A threonine whose backbone was available for hydrogen bonding marked the site on the target, a bacterial glycosyltransferase family 2 protein. It lay among helices and loops that mixed charged and nonpolar side chains.

Target sequence: MEKLLIFIPAYNCEKQVPRVLSQLLDPHVLPWVGECIVVNNRSTDGTEAAVQDWMARHPAAPVRLLRNDENYGLGGSHKVAFGYAAAHGYQHLVVLHGDDQGAVADLLPILNDGTYKNYDCCLGSRFMKGSRIKGYSALRVVGNYGFNALFSLVAGKRITDLGSGLNLYAVEPLKTEYYKKFNDTLYFNDCMILALCQLKQRVLFFPISWREEDQVSNNKLTSFGISLLKLCGRYLAGKQKFVTREWREKPIENYTSSVIASNL

Starting nanobody (VHH): QWQLVESGGGLVQAGGSLRLSCTASGFDFDLYAMGWYRQTAGNEREWVAFILLGGSIYYADSVKGRFTISRDNAKNTVYLQMNSLKPEDTAVYYCAAKGFIRGRRESYWGQGTPVTVSS

The two are predicted to dock like this:
């Protein structure tokens, strides 16, 4: 059985992150866990303390707590974890968001039957047959289907989710660092999906369970939609340049972190 | 058919400089990490410098501070500026393109360009 790296991006998720960590204790999940890194992206609440407390109560759990040297955004935390996975010899990395909206056990079907080995990336999808979502407004659901259709048309491939919080990546393709110049914010996953299409990577969408705790304001939803349209336009204007173009508002040379605590 | 053509090698005195170029054709240059290896007689090829898709640059410790790699995607060309050359830099320098496309690792190599640094 392959030992996976589990990456938990954490930012201001003090109440949720212990529940996410406890998902790893499932006896069907734990055998797959080589190591879990919690990447604290400079949280301002008690997130870091909550992780340390959980680790102290579960000393046998293979968890390591990292703190980013700066607030790099969600995309920047992915880049920290991608570098970590490559440097520590892992073959596959799982992204499991610290906000407890997804369930890591949803990966088990494709892990247990070996399907994941046939793909460069397995993306959790909220909007396909077998998916279950809770707490989305009708506007959010229609909007996601609309943008999924738009990105599918733009990329020339069927895309059913633009960035859920549960994904599996093969590490070997990441060693080119094709992701380095992608946006460091919430739009990182959208950049990843377009890059996977440009690089003609083997991508699987698999159904997940997802729940939403907070409603996004209409102003933020409109701004997010505008940013996605701009991304599509820039992709179409220079597809062959997508992975080499600078997408970051403020370029960062090195995404660095420190080990704060380790049960390994 | 793909091709990597190196140029710029030659004979130079210690302390001197050379600029190597490698021009690519027959593949999508933008999707490959580009770099340089070198090989001395009786030894394995050793890694010298690489520039990745995202622009990250890596150098072997033996050349840090003396060599500079760059790429021009518009010209499908990668460069190696070699300054403060030492006799131990004498080698055949190979251009390499490395990518991961369609689920597989792809590597392309040039024929090599000799560099001789005299004392």
């Amino acid at each position: 059985m392959e030992k996976l790296l589990i990456f938990i991006p954490a930012y201001n998720c003090e109440k949720q992150v212990p529940r996410v960590l406890s998902q790893l204790l499932d006896p069907h999940v734990l055998p797959w866990v080589g190591e879990c890194i919690v990447v604290n992206n400079r949280s301002t609440d008690g997130t870091e303390a909550a992780v340390q407390d959980w680790m102290a109560r579960h000393p046998a759990a293979p968890v390591r707590l990292l703190r980013n040297d700066e607030n790099y955004g969600l995309g920047g935390s992915h880049k920290v974890a991608f570098g970590y996975a490559a440097a520590h010899g892992y073959q596959h990395l799982v992204v499991l968001h610290g906000d407890d909206q997804g369930a890591v056990a949803d990966l088990l079907p494709i892990l247990n039957d070996g399907t994941y080995k046939n793909y460069d990336c397995c993306l959790g999808s909220r909007f396909m047959k077998g998916s279950r979502i809770k707490g989305y407004s009708a506007l959010r659901v229609v909007g996601n289907y609309g943008f999924n259709a738009l990105f599918s048309l733009v990329a020339g491939k069927r895309i059913t989710d633009l960035g859920s919080g549960l994904n599996l990546y093969a590490v070997e393709p990441l060693k080119t660092e094709y992701y380095k110049k992608f946006n460091d914010t919430l739009y990182f996953n959208d950049c990843m999906i377009l890059a996977l299409c440009q690089l003609k990577q083997r991508v699987l969408f698999f159904p997940i369970s997802w729940r939403e705790e907070d409603q996004v304001s209409n102003n933020k939803l409109t701004s997010f939609g505008i940013s996605l349209l701009k991304l599509c336009g820039r992709y179409l204007a220079g597809k062959q340049k997508f992975v080499t173009r600078e997408w970051r508002e403020k370029p960062i040379e090195n995404y660095t972190s420190s080990v704060i605590a380790s049960n390994l | 058919q793909w091709q990597l053509v190196e140029s710029g090698g030659g004979l130079v005195q210690a302390g001197g400089s050379l600029r190597l170029s490698c021009t690519a054709s027959g593949f999508d240059f933008d999707l490959y990490a580009m770099g340089w290896y070198r090989q001395t007689a009786g030894n394995e090829r050793e890694w010298v410098a690489f520039i990745l898709l995202g622009g990250s640059i890596y150098y072997a410790d033996s050349v840090k501070g003396r060599f500079t790699i760059s790429r021009d995607n518009a010209k499908n060309t990668v460069y190696l500026q070699m300054n403060s050359l030492k006799p131990e830099d004498t080698a055949v320098y190979y251009c390499a393109a490395k990518g991961f496309i369609r689920g597989r690792r792809e590597s392309y190599w040039g024929q090599g360009t000799p560099v001789t640094v005299s004392s």

All structures and outcomes were computed rather than measured, with the effect of each substitution inferred from a predicted interface. Numbering runs sequentially along each chain and follows no antibody scheme. Each step altered the nanobody and was compared with the reference, the best design up to that point.

Step 1 combined L53I in CDR2 with R102D in CDR3 and was predicted to bind better. I53 kept the backbone hydrogen bond to target T176 and the packing on Y178, and also packed against T176 and V243. D102 preserved the backbone bond to target L199 while removing a positive charge beside K200. Closer packing or relieved repulsion may have outweighed the loss of a backbone bond from binder F100 to target Q201. Both substitutions were carried forward.

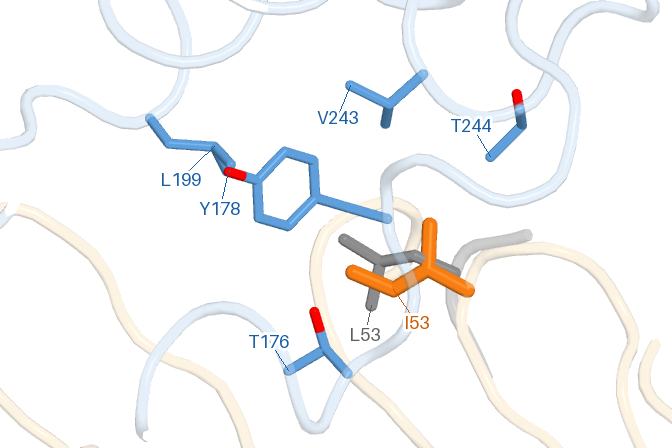
L53I is shown with the old side chain in gray, the new one in orange, and target residues including T176, Y178 and V243 in blue. These views use one predicted model apiece and draw its polar contacts as dashes; a bond that most other predictions lack is treated as absent in the text.

In step 2, F100Y in CDR3 was predicted to boost binding. The ring still rested on target D120, E172 and P173, and the residue gained hydrogen bonds to D120 and R202. The added hydroxyl apparently suited the charged rim of this patch, and Y100 entered the reference.

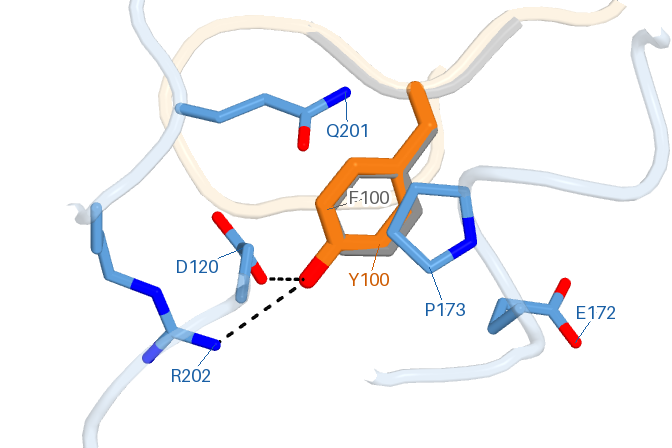
F100Y is shown among target D120, E172, P173 and R202.

Step 3 paired I53L with R105Y in CDR3 and underperformed in silico. L53 gave up packing on target T176 and V243, while Y105 only grazed target E172, with which arginine had formed a salt bridge. Binder D30 also lost its packing on target T244. Either substitution could have been responsible, and neither was kept.

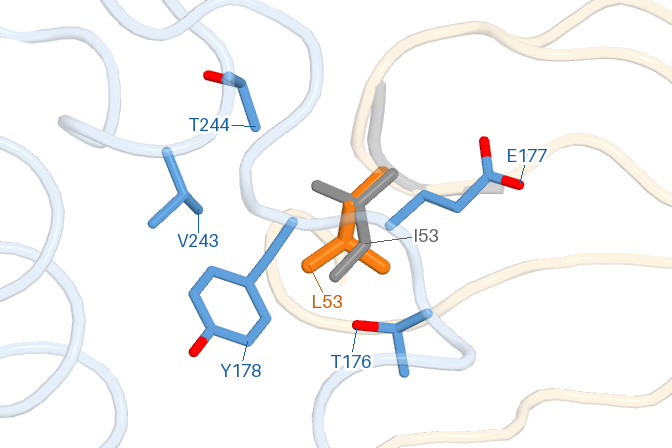
I53L is shown beside target T176, Y178 and V243.

Step 4, D30S in CDR1 with L52I in CDR2, was strongly disfavored by the calculation. S30 lacked the salt bridge to target K241, and I52 packed on target E177 but no longer on T176. Elsewhere, binder I53 and Y100 lost hydrogen bonds to T176 and R202, respectively, and binder I101 came away from L199. Branching near the backbone at position 52 may have shifted the interface, although that change was not tested alone.

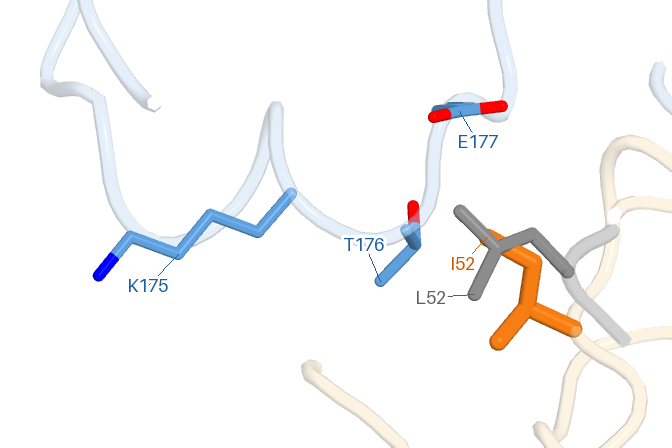
L52I is shown next to target K175, T176 and E177.

In step 5, I53Y was predicted to destabilize the complex severely. Isoleucine had fitted against target T176, Y178 and V243, whereas the tyrosine variant could not be placed reliably. The ring was plausibly too large for that space.

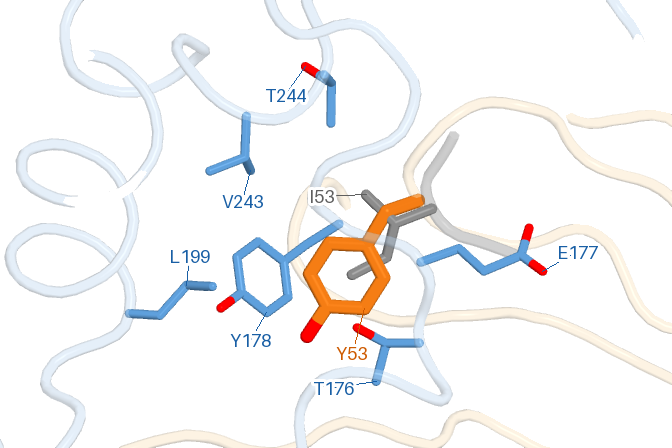
I53Y is shown with target T176, Y178, L199 and V243.

Step 6 introduced S56T in CDR2 and left predicted binding essentially unchanged. Threonine retained the hydrogen bonds to target E177 and K180, and its extra packing on E177 brought no evident benefit. The reference kept serine.

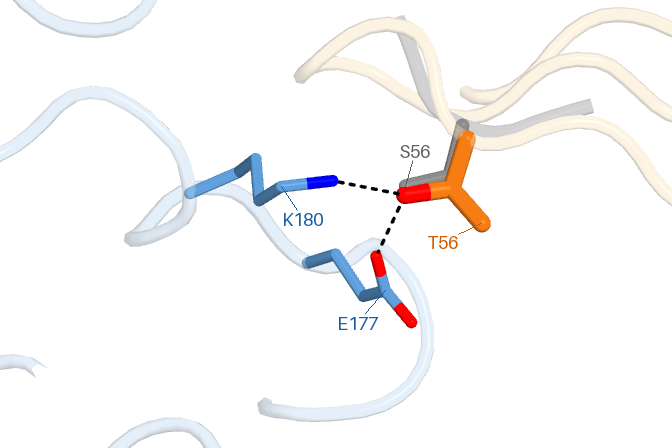
S56T is shown with target E177 and K180.

Step 7, combining D30L and I53Q, was predicted to bind far worse. It removed the binder's partner for target K241 and put a polar amide where isoleucine had met Y178 and V243. No dependable binding geometry emerged, so the contacts could not show which change mattered.

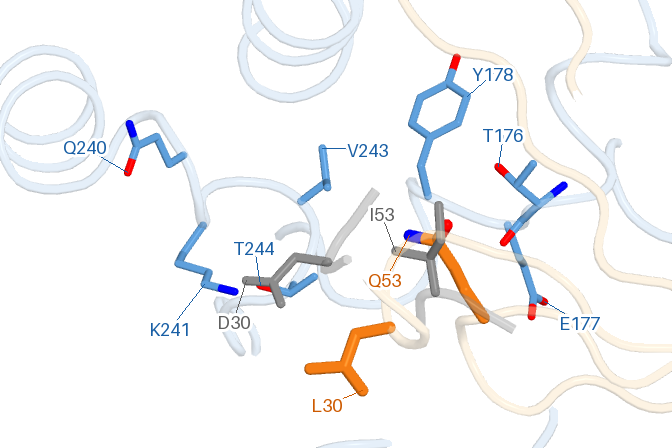
I53Q and D30L are shown near target T176, Y178, K241 and V243.

In step 8, S56V together with G103D in CDR3 was predicted to diminish binding sharply. Valine lacked the hydroxyl suited to target E177 and K180, and aspartate added bulk and charge where glycine had skimmed target D120, K200 and R202. Both explanations remained tentative because the variant's placement was uncertain.

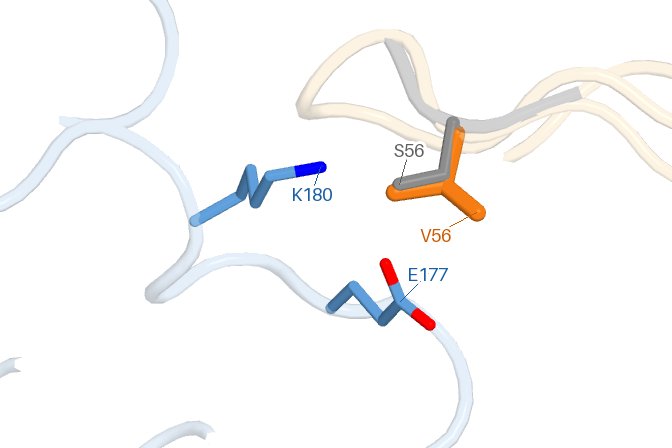
S56V, overlaid on the reference pose, is shown with target E177 and K180.

Step 9 joined D30G to Y58N in CDR2 and performed about as well as the reference in silico. The salt bridge to target K241 disappeared, as did the hydrogen bond from binder Y58 to target E177. Both interactions therefore seemed dispensable, which cast further suspicion on the partner substitutions in steps 4 and 7. The reference was unchanged.

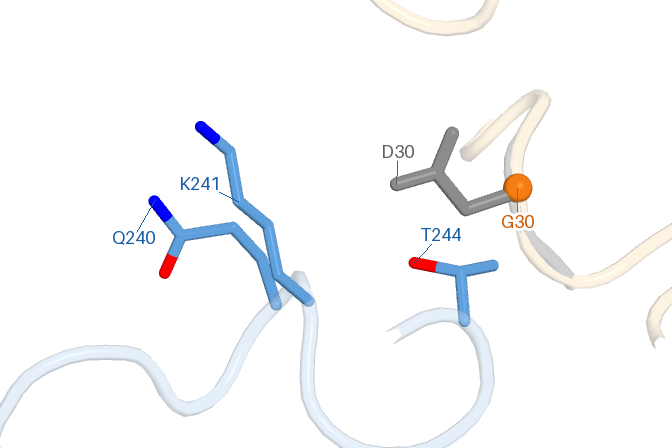
D30G is shown beside target Q240, K241 and T244.

Step 10 made the adjacent CDR3 substitutions G99R and Y100I, and underperformed by a wide margin in silico. R99 found no lasting partner. I100 still packed on target E172 and P173 and made a backbone bond to Q201, but lost the hydrogen bonds to D120 and R202. Binder I101 moved from target L199 to K200, and binder I53 lost its bond to T176, suggesting a disturbance that spread beyond CDR3.

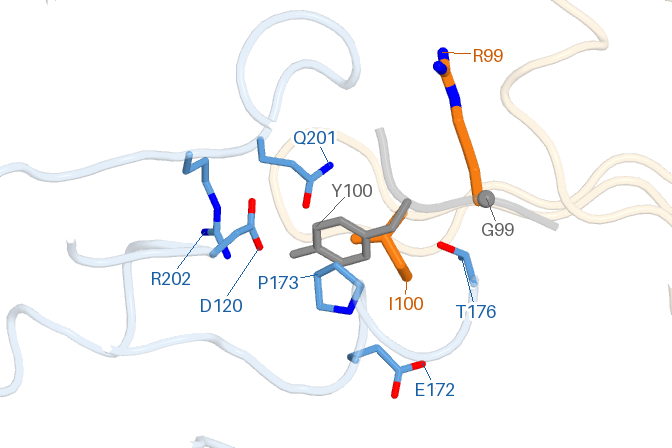
Y100I and G99R are shown with target D120, E172, P173, T176 and R202.

In step 11, L31F in CDR1 with R105K was predicted to stabilize the complex. Leucine had packed only on target L199, whereas phenylalanine also reached Q198 and V243. K105 maintained the salt bridge to target E172 and packed against that residue as well. Either gain might have explained the result, and both substitutions passed into the reference.

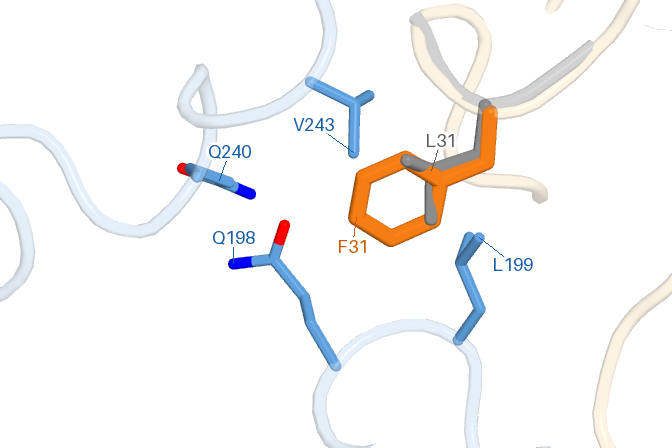
L31F is shown with target Q198, L199 and V243.

Step 12, L52E with G103V, was heavily disfavored by the calculation. A negative charge replaced the leucine that had lain against target T176 and the acidic E177, and a branched side chain replaced glycine. Repulsion or crowding was plausible, but there was no trustworthy model of the complex to distinguish them.

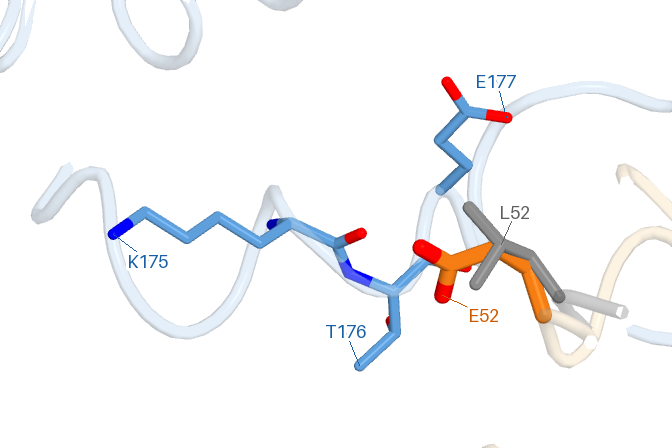
L52E is shown near target K175, T176 and E177.

In step 13, the variant carrying F31R and G103S was predicted to bind much worse. Its position on the target was unresolved. Arginine would be a poor match for nonpolar target L199 and V243, and even serine might have restricted a loop shape that glycine allowed.

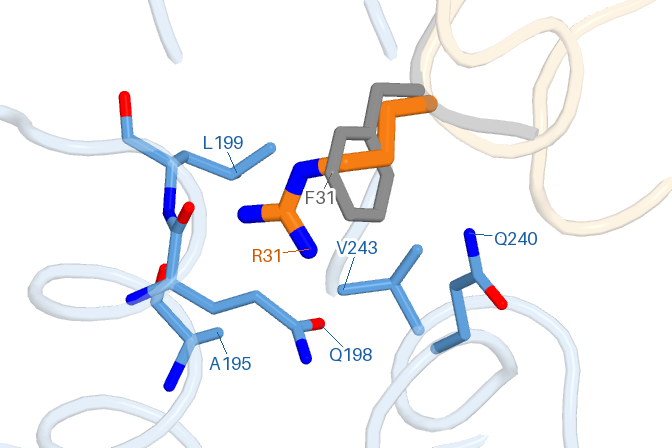
F31R, superimposed on the reference pose, is shown with target Q198, L199 and V243.

Step 14 combined G54N in CDR2 with Y100L and was predicted to diminish binding greatly. Leucine could not reproduce the tyrosine's hydrogen bonds to target D120 and R202, and asparagine may have crowded a spot where glycine had brushed target T176, E177, K180 and K181. Without a reliable arrangement of the two chains, the cause stayed open.

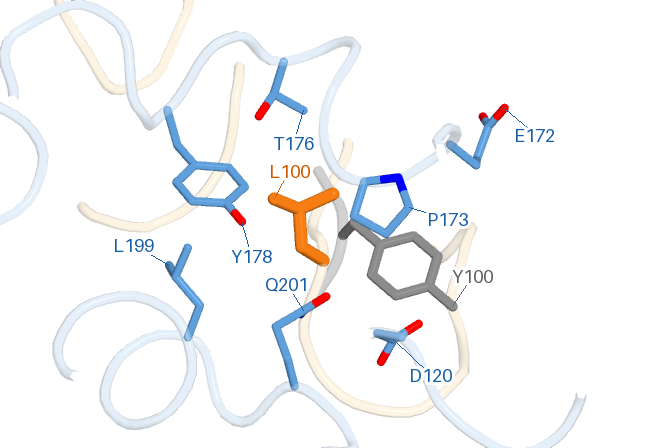
Y100L is shown among target D120, E172, P173 and Q201.

The best design overall came from step 11. It carried L31F, L53I, F100Y, R102D and R105K, had a confidently modelled interface, and was predicted to bind far better than the starting nanobody.

Final nanobody: QWQLVESGGGLVQAGGSLRLSCTASGFDFDFYAMGWYRQTAGNEREWVAFILIGGSIYYADSVKGRFTISRDNAKNTVYLQMNSLKPEDTAVYYCAAKGYIDGRKESYWGQGTPVTVSS

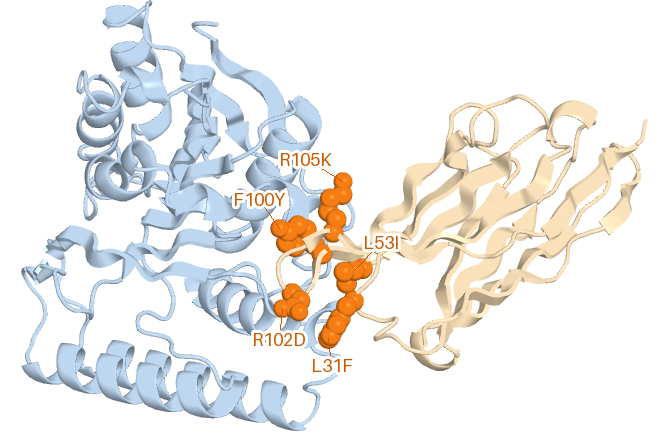
The final complex is shown with the target in pale blue, the binder in pale orange, and side chains that differ from the start as orange spheres.

Taken together, the predictions favored a binder held by backbone hydrogen bonds from positions 53 and 102 to target T176 and L199, with well-fitted nonpolar side chains around them. These were phenylalanine at 31 against target L199 and V243, leucine at 52 against T176 and E177, isoleucine at 53 against Y178 and V243, and isoleucine at 101 against L199. Tyrosine at 100, the only gain traced to a single substitution, supplied both a ring for packing and a hydroxyl for target D120 and R202. At the polar margins, the favored design had a small hydroxyl side chain at 56, aspartate rather than arginine at 102 beside target K200, and a cation at 105 facing target E172. Binder D30 and Y58 appeared to matter less. The calculation disfavored a bulky tyrosine at 53. On the weaker evidence of paired substitutions, it also argued against aliphatic residues at 100, arginine at 31, glutamate or isoleucine at 52, and replacement of the glycines at 54, 99 and 103.